User: Which surface of S-methyl-5-thioribose-1-phosphate isomerase does this nanobody cover?

Target: MKTGAVQWVIVGADRICANGDTANKIGTYQLAIAARHHGVRFMVVAPSSTVDMETVDGSQIEIEQRDPGELYGVGGTRTVAEGIAAWNPVFDVTPGELIDAIVTERGVILIPTVASMRAAFGG

Starting nanobody: QVQLVESGGGLVQAGGSLKVSCAASGRTSSIGIMAWFRQAPGKEREFVSGINSRGLAVYADSVKGRFTISRDNTKNTVSLQMDSLKPEDTAVYYCAAGSLDSYFGYYSKDYDYWGQGTQVTVSS

Structure prediction before any mutation:
């Protein structure tokens, strides 16, 4: 994967959107910003199963986290007390423009865009 | 239409070096990624290395550190320098090209154009 003198920060993903926006553990976005600031390339390595071509971009993920009722509506414990407004993100979202490569078992996408993601994942 | 012609294959002793090259002709302006695949007898064709028009390269784990891909956009050629060769590197090496510059697919279906291959044989 790595070439020559190029330095990479490598992270995983919990979900990758159709445009390459990537949800991962809290702190990933800050790391991507730091990598860009220091001229270090940023790589996401994840199984192709983490790619969700039905989610257009990362803003959709942020909406899901802002509406916890949708998160609790499926077989889960009813833990939200009435009247509590919750913004408790489990993931942050790194925009695709801060990601230099996405690597899966299917291949390597060097610059994630809607077009390159569609070429790799059919979408 | 793009035609790809490989050259430089041959017989070499284990531990030796060999360079294979691929020349592209025809409507070469549409070429993005150029890649090398190889196929040993009885095995599936596998990705070896690829390089885009800006010189960014990807290598399979089995060849990393031993093989170096390079590309000359003015001559529309791609070369694979193979050092520290092992008998398991014995295969027909195929040049491939795809239209996208940003996706190094690991499978044959990801590439639009193919050469006829050049034999590399590594003897012990």
């Amino acid at each position: 994967m790595k070439t020559g003198a190029v330095q990479w920060v490598i992270v995983g993903a919990d979900r990758i959107c159709a445009n390459g926006d990537t949800a991962n553990k809290i702190g990933t976005y800050q790391l991507a910003i730091a990598a860009r600031h220091h001229g270090v390339r940023f790589m996401v390595v994840a199984p192709s199963s983490t790619v969700d071509m039905e989610t257009v971009d990362g803003s959709q993920i942020e909406i899901e986290q802002r509406d916890p009722g949708e998160l609790y509506g499926v077989g889960g414990t009813r833990t939200v007390a009435e009247g509590i407004a919750a913004w408790n993100p489990v993931f942050d979202v790194t925009p695709g423009e801060l990601i230099d490569a996405i690597v899966t078992e299917r291949g390597v996408i060097l610059i994630p865009t809607v077009a390159s993601m569609r070429a790799a994942f059919g979408g | 239409q793009v035609q790809l012609v490989e050259s430089g294959g041959g017989l070499v002793q284990a531990g030796g070096s060999l360079k294979v090259s691929c020349a592209a002709s025809g409507r070469t302006s549409s070429i993005g990624i150029m890649a090398w695949f190889r196929q040993a007898p009885g095995k599936e064709r596998e990705f070896v290395s690829g390089i885009n028009s800006r010189g960014l390269a990807v290598y399979a784990d089995s060849v990393k550190g031993r093989f170096t891909i390079s590309r000359d956009n003015t001559k529309n050629t791609v070369s694979l320098q193979m050092d520290s060769l092992k008998p398991e590197d014995t295969a027909v090496y195929y040049c491939a090209a795809g239209s996208l510059d940003s996706y190094f697919g690991y499978y044959s279906k990801d590439y639009d154009y193919w050469g006829q291959g050049t034999q590399v044989t590594v003897s012990s």

Advisor: It covers a patch near the end of the target sequence: the loop residues E105 and R106, a strand from G107 to L110, and the helix residues A119 and A120. Nothing here is measured in a lab; structures and outcomes alike are computed predictions. Numbering is sequential along each chain.

The binder's CDR3 runs along that strand, with S102, F104 and Y106 forming backbone hydrogen bonds to target L110, V108 and R106, respectively. Binder Y103 lies against both strand and helix, while L56 and V58 in CDR2 touch target L110 and V108.

User: What do L100->E, S102->Y, Y103->W and Y106->W do to the binder?

Advisor: Predicted affinity rises, and this mutant becomes the parent, the best design so far. Y102 keeps its backbone bond and adds contact with target L110 and I111, while E100 sits closer against target A119. W103 trades a hydrogen bond to the target R106 backbone for packing on that residue, and W106 loses touch with target E105. Larger rings may cover this mostly nonpolar patch better, but no single change can take the credit.

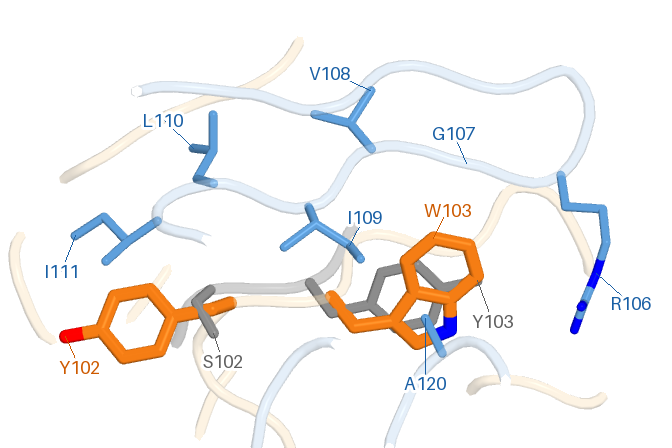
Y103->W and S102->Y beside target R106 to I111 and A120, with old side chains gray, new ones orange and target residues blue. Only one of the repeated predictions is pictured each time, with dashes for its possible hydrogen bonds; some don't hold up in repeat predictions, and the text doesn't count them.

User: And L56->M in CDR2?

Advisor: The modelled interface improves, making this the new parent. Leucine touches target L110, whereas the longer, flexible methionine also reaches I111. That reach probably outweighs the contact binder V58 loses with target V108.

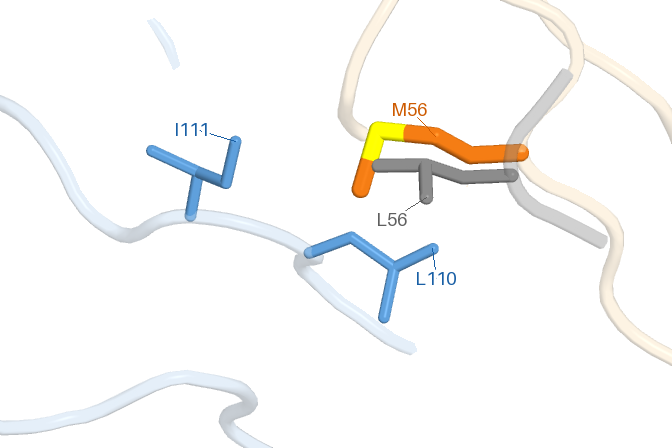
L56->M beside target L110 and I111.

User: What about Y102->F, G105->Y, W106->Q and Y107->D?

Advisor: Predicted affinity falls sharply, with no reliable docking, so the parent stays. In the parent, W106 covers target R106 to V108, while G105 and Y107 only graze that loop. Losing the large ring or crowding the glycine position could be responsible.

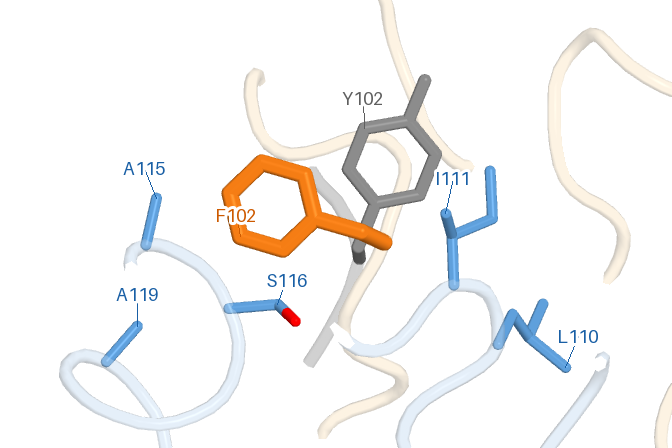
Y102->F near target L110, I111, S116 and A119.

User: How does Y102->M with W103->A and F104->I fare?

Advisor: The modelled interface deteriorates greatly, and the binder's position becomes uncertain. Three consecutive rings along the target strand disappear. Alanine cannot span strand and helix as W103 does, though the other changes may matter too.

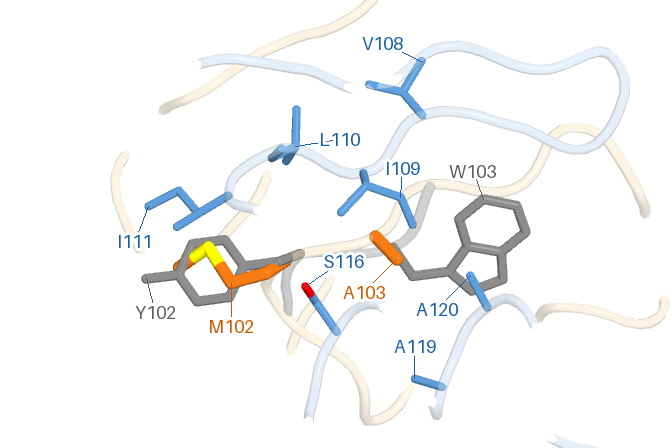
W103->A and Y102->M near target V108 to I111, A119 and A120.

User: Suppose the changes are E100->K, Y102->T and G105->A.

Advisor: Predicted affinity drops steeply, leaving no trustworthy complex. The mutant reverses a charge beside target A119, removes the ring on target L110 and I111, and adds a methyl near the target loop. Their effects cannot be separated.

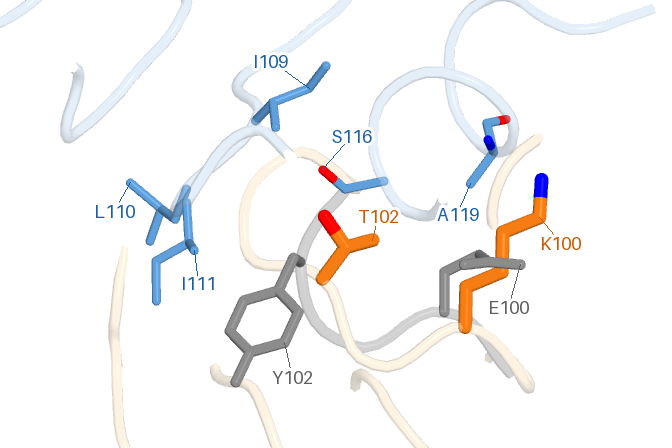
Y102->T and E100->K laid onto the parent's pose, near target L110, I111 and A119.

User: What happens with Y102->G, F104->T and Y107->F?

Advisor: The modelled interface is far poorer, with no settled placement. Y102 and F104 both bond to the target strand and cover its L110. Stripping both rings plausibly leaves that pairing unsupported.

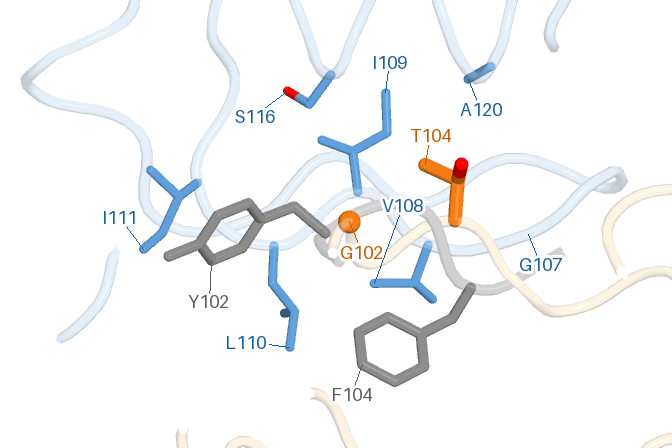
F104->T and Y102->G laid onto the parent's pose, along target G107 to I111.

User: And M56->I, E100->Y, F104->L and Y107->E?

Advisor: There is a large fall in predicted affinity, and the docking is doubtful. The parent's M56 and F104 both rest on target L110. Their replacements remain hydrophobic, so shape may matter there, but the other two changes cloud that inference.

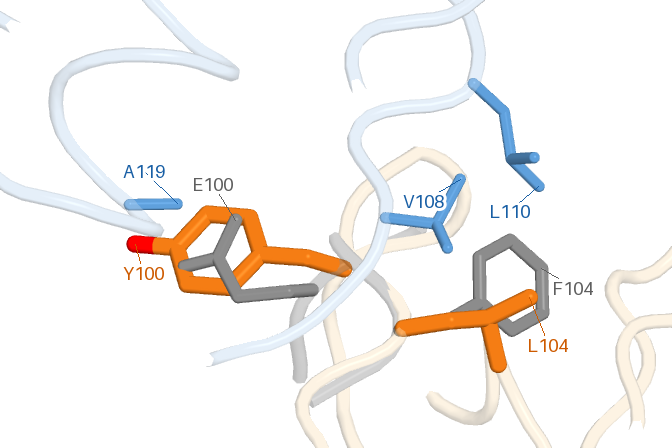
F104->L and E100->Y near target V108, L110 and A119.

User: What does Y102->F do alone?

Advisor: Predicted affinity is about unchanged, and the parent stays. F102 keeps the backbone bond to target L110 and the contact with I111, though it no longer packs against L110. The hydroxyl looks dispensable, so the earlier loss involving F102 probably comes from its companion changes.

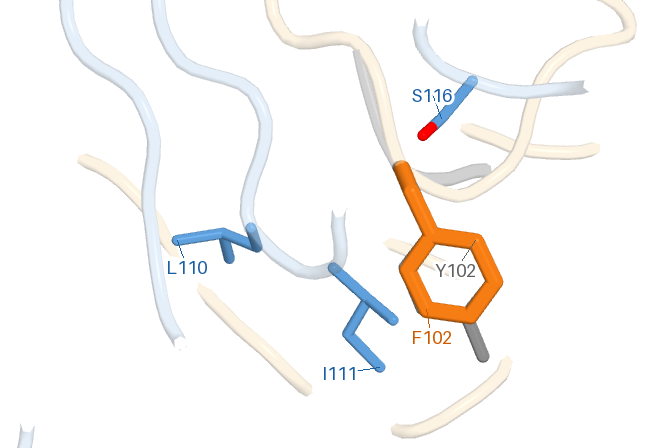
Y102->F beside target L110, I111 and S116.

User: How about M56->I, Y102->D, W103->Y and W106->F?

Advisor: The modelled interface holds roughly level, so these are not carried forward. I56 and D102 lose target I111, but the backbone bonds persist. Y103 gives up target A119 and hydrogen-bonds to the R106 backbone, F106 covers the same residues as tryptophan, and binder Y107 now leans on target R106. Position 102 apparently can do without a ring in this setting.

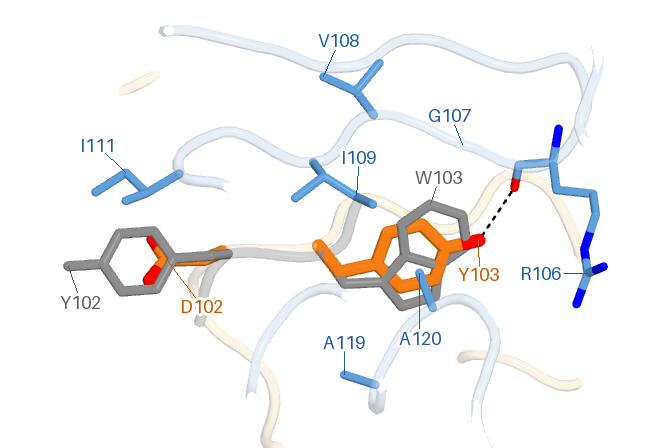
W103->Y and Y102->D near target R106 to I109, I111, A119 and A120.

User: What comes of Y102->P, W103->L, F104->I and Y107->F?

Advisor: Predicted affinity plunges, and no dependable binding mode emerges. Proline lacks the amide hydrogen used in strand pairing, which could disturb the bond to target L110. The rings at binder 103 and 104 also vanish, so the cause is unresolved.

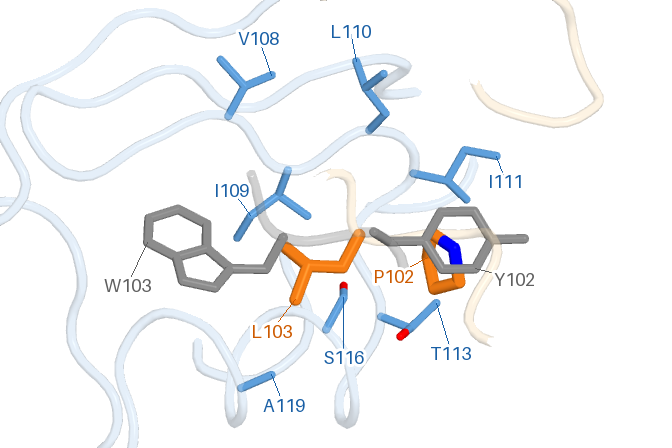
W103->L and Y102->P near target V108 to I111, S116 and A119.

User: And W103->Q by itself?

Advisor: The modelled interface deteriorates severely, with no convincing placement. W103 lies across target R106 to I109 and reaches A119 and A120. Smaller, polar glutamine presumably cannot fill that largely nonpolar space, while tyrosine's ring can.

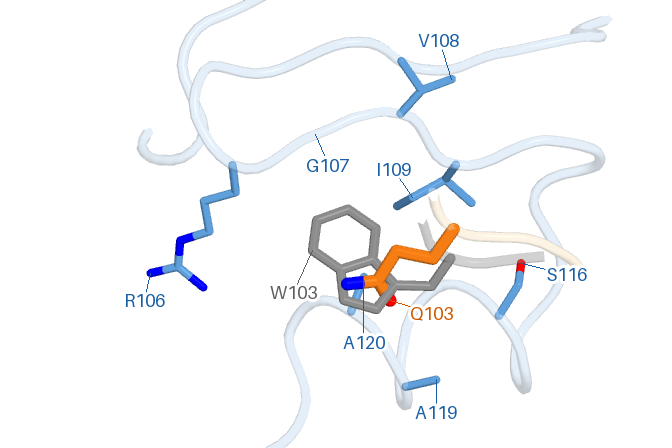
W103->Q near target R106 to I109, A119 and A120.

User: What about R54->Y, Y102->F, Y107->H and D110->E?

Advisor: Predicted affinity barely moves, and the parent is retained. F102 preserves tyrosine's contacts. Y54 loses a faint touch on target I111, while H107 and E110 only brush the target loop. Binder K109 no longer sits near the similarly charged target R106, with no evident net benefit.

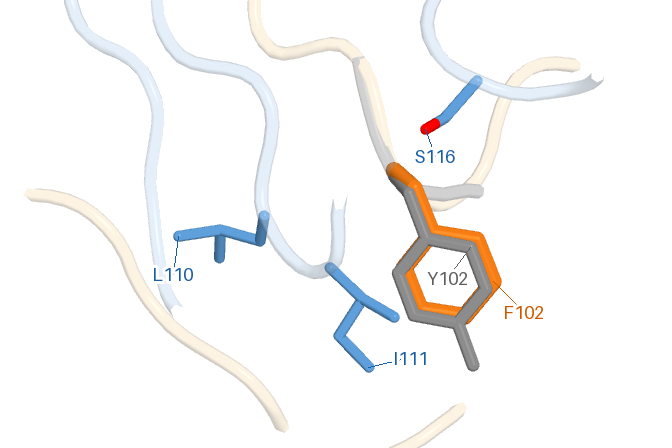
Y102->F alongside target L110, I111 and S116.

User: What follows from S53->T, G98->S and D101->E?

Advisor: Predicted affinity rises, and this mutant takes over as parent. None of these positions touches the target steadily, before or after, although binder V58 regains target V108. The loops may be subtly reshaped, but the contacts do not really explain the gain.

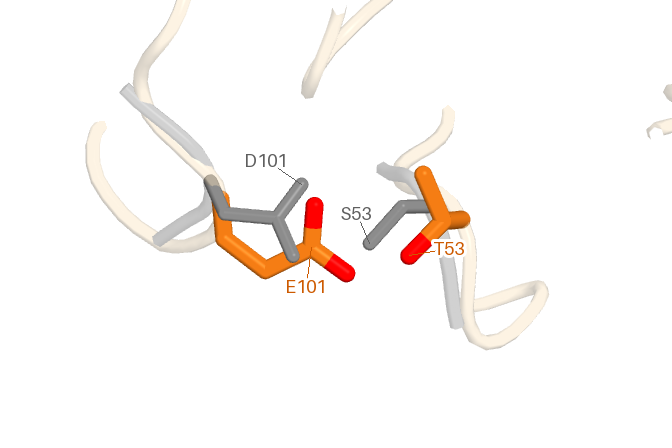
S53->T and D101->E, with no target residue close enough to draw.

User: And E100->D, Y102->V and F104->Y?

Advisor: The modelled interface worsens drastically and cannot be placed with confidence. The mutant shortens the side chain on target A119, removes the ring on I111 and adds a hydroxyl to the ring on L110. That hydroxyl may suit a nonpolar contact poorly, but it is not tested alone.

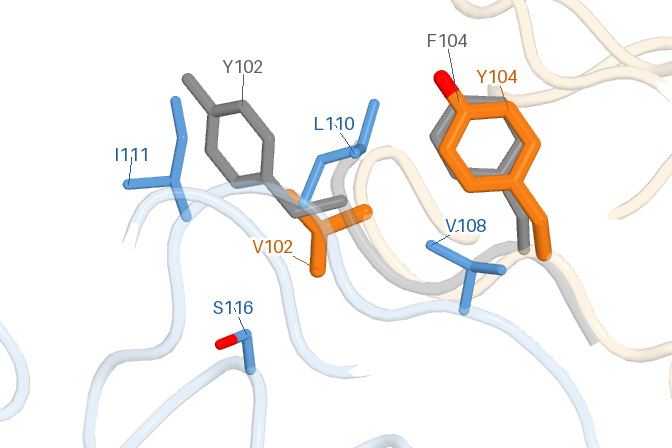
Y102->V and F104->Y near target V108, L110, I111 and S116.

User: What does F104->R do on its own?

Advisor: Predicted affinity falls a long way, and the complex becomes uncertain. F104 bonds to the target V108 backbone and rests on L110. Arginine could in principle keep that bond, so the likely problem is a flexible, charged chain replacing a nonpolar ring.

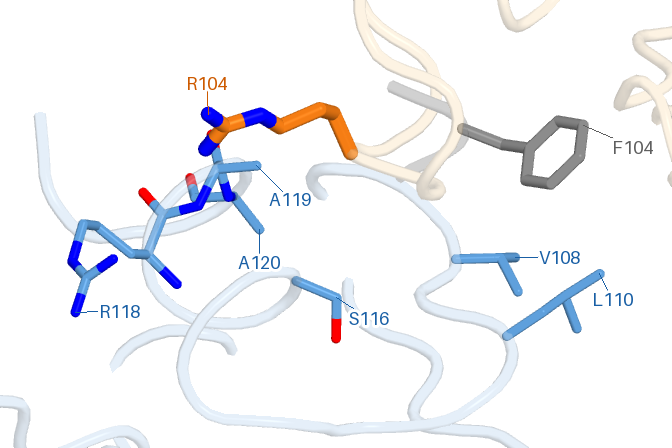
F104->R laid onto the parent's pose, near target V108, L110 and R118.

User: How do E100->L, Y102->G, W103->Y and W106->Y turn out?

Advisor: The modelled interface deteriorates, though the binder stays docked, and the parent remains. L100 still touches target A119, and the backbone bonds survive. G102 loses target I111, and Y103 loses V108 while hydrogen-bonding to the R106 backbone. Y106 adds target E105. Thinner coverage of the strand may be the cost, but no change is isolated.

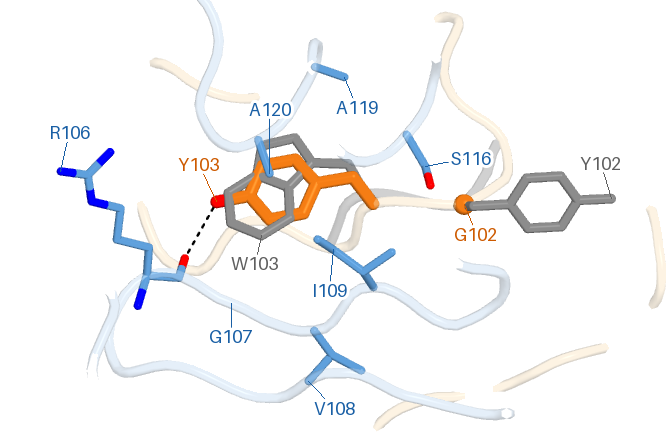
W103->Y and Y102->G near target R106 to I109, A119 and A120.

User: Which design is best overall, and what does this target want?

Advisor: The best carries S53->T, L56->M, G98->S, L100->E, D101->E, S102->Y, Y103->W and Y106->W. Its predicted affinity is far above the start's, and its interface is modelled with confidence.

Final nanobody: QVQLVESGGGLVQAGGSLKVSCAASGRTSSIGIMAWFRQAPGKEREFVSGINTRGMAVYADSVKGRFTISRDNTKNTVSLQMDSLKPEDTAVYYCAASSEEYWFGWYSKDYDYWGQGTQVTVSS

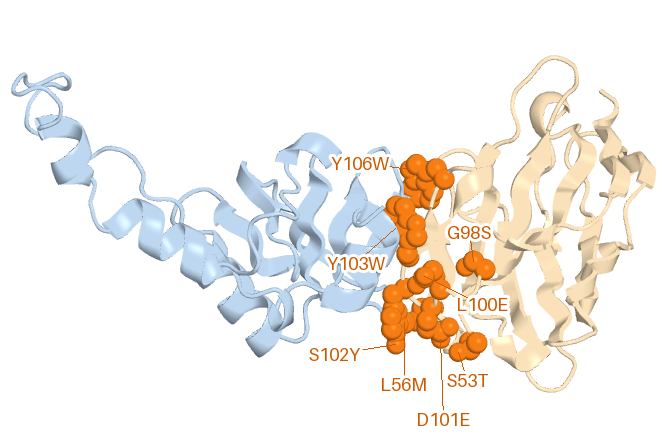
The whole final complex, with the target pale blue, the binder pale orange and side chains that differ from the start as orange spheres.

The predictions favor a CDR3 whose positions 102, 104 and 106 pair through their backbones with target L110, V108 and R106. They favor tryptophan or tyrosine at binder 103, bridging strand and helix, phenylalanine at 104 on target L110, and an aromatic ring at 106 over the target loop. Methionine at 56 helps, apparently by reaching target I111. Position 102 is more tolerant, with tyrosine and phenylalanine about equal.

The clearest things to avoid are glutamine at 103 and arginine at 104. Every other mutant that removes the ring at 103 or 106, or replaces F104 or G105, also fares badly in the predictions, though always alongside other changes.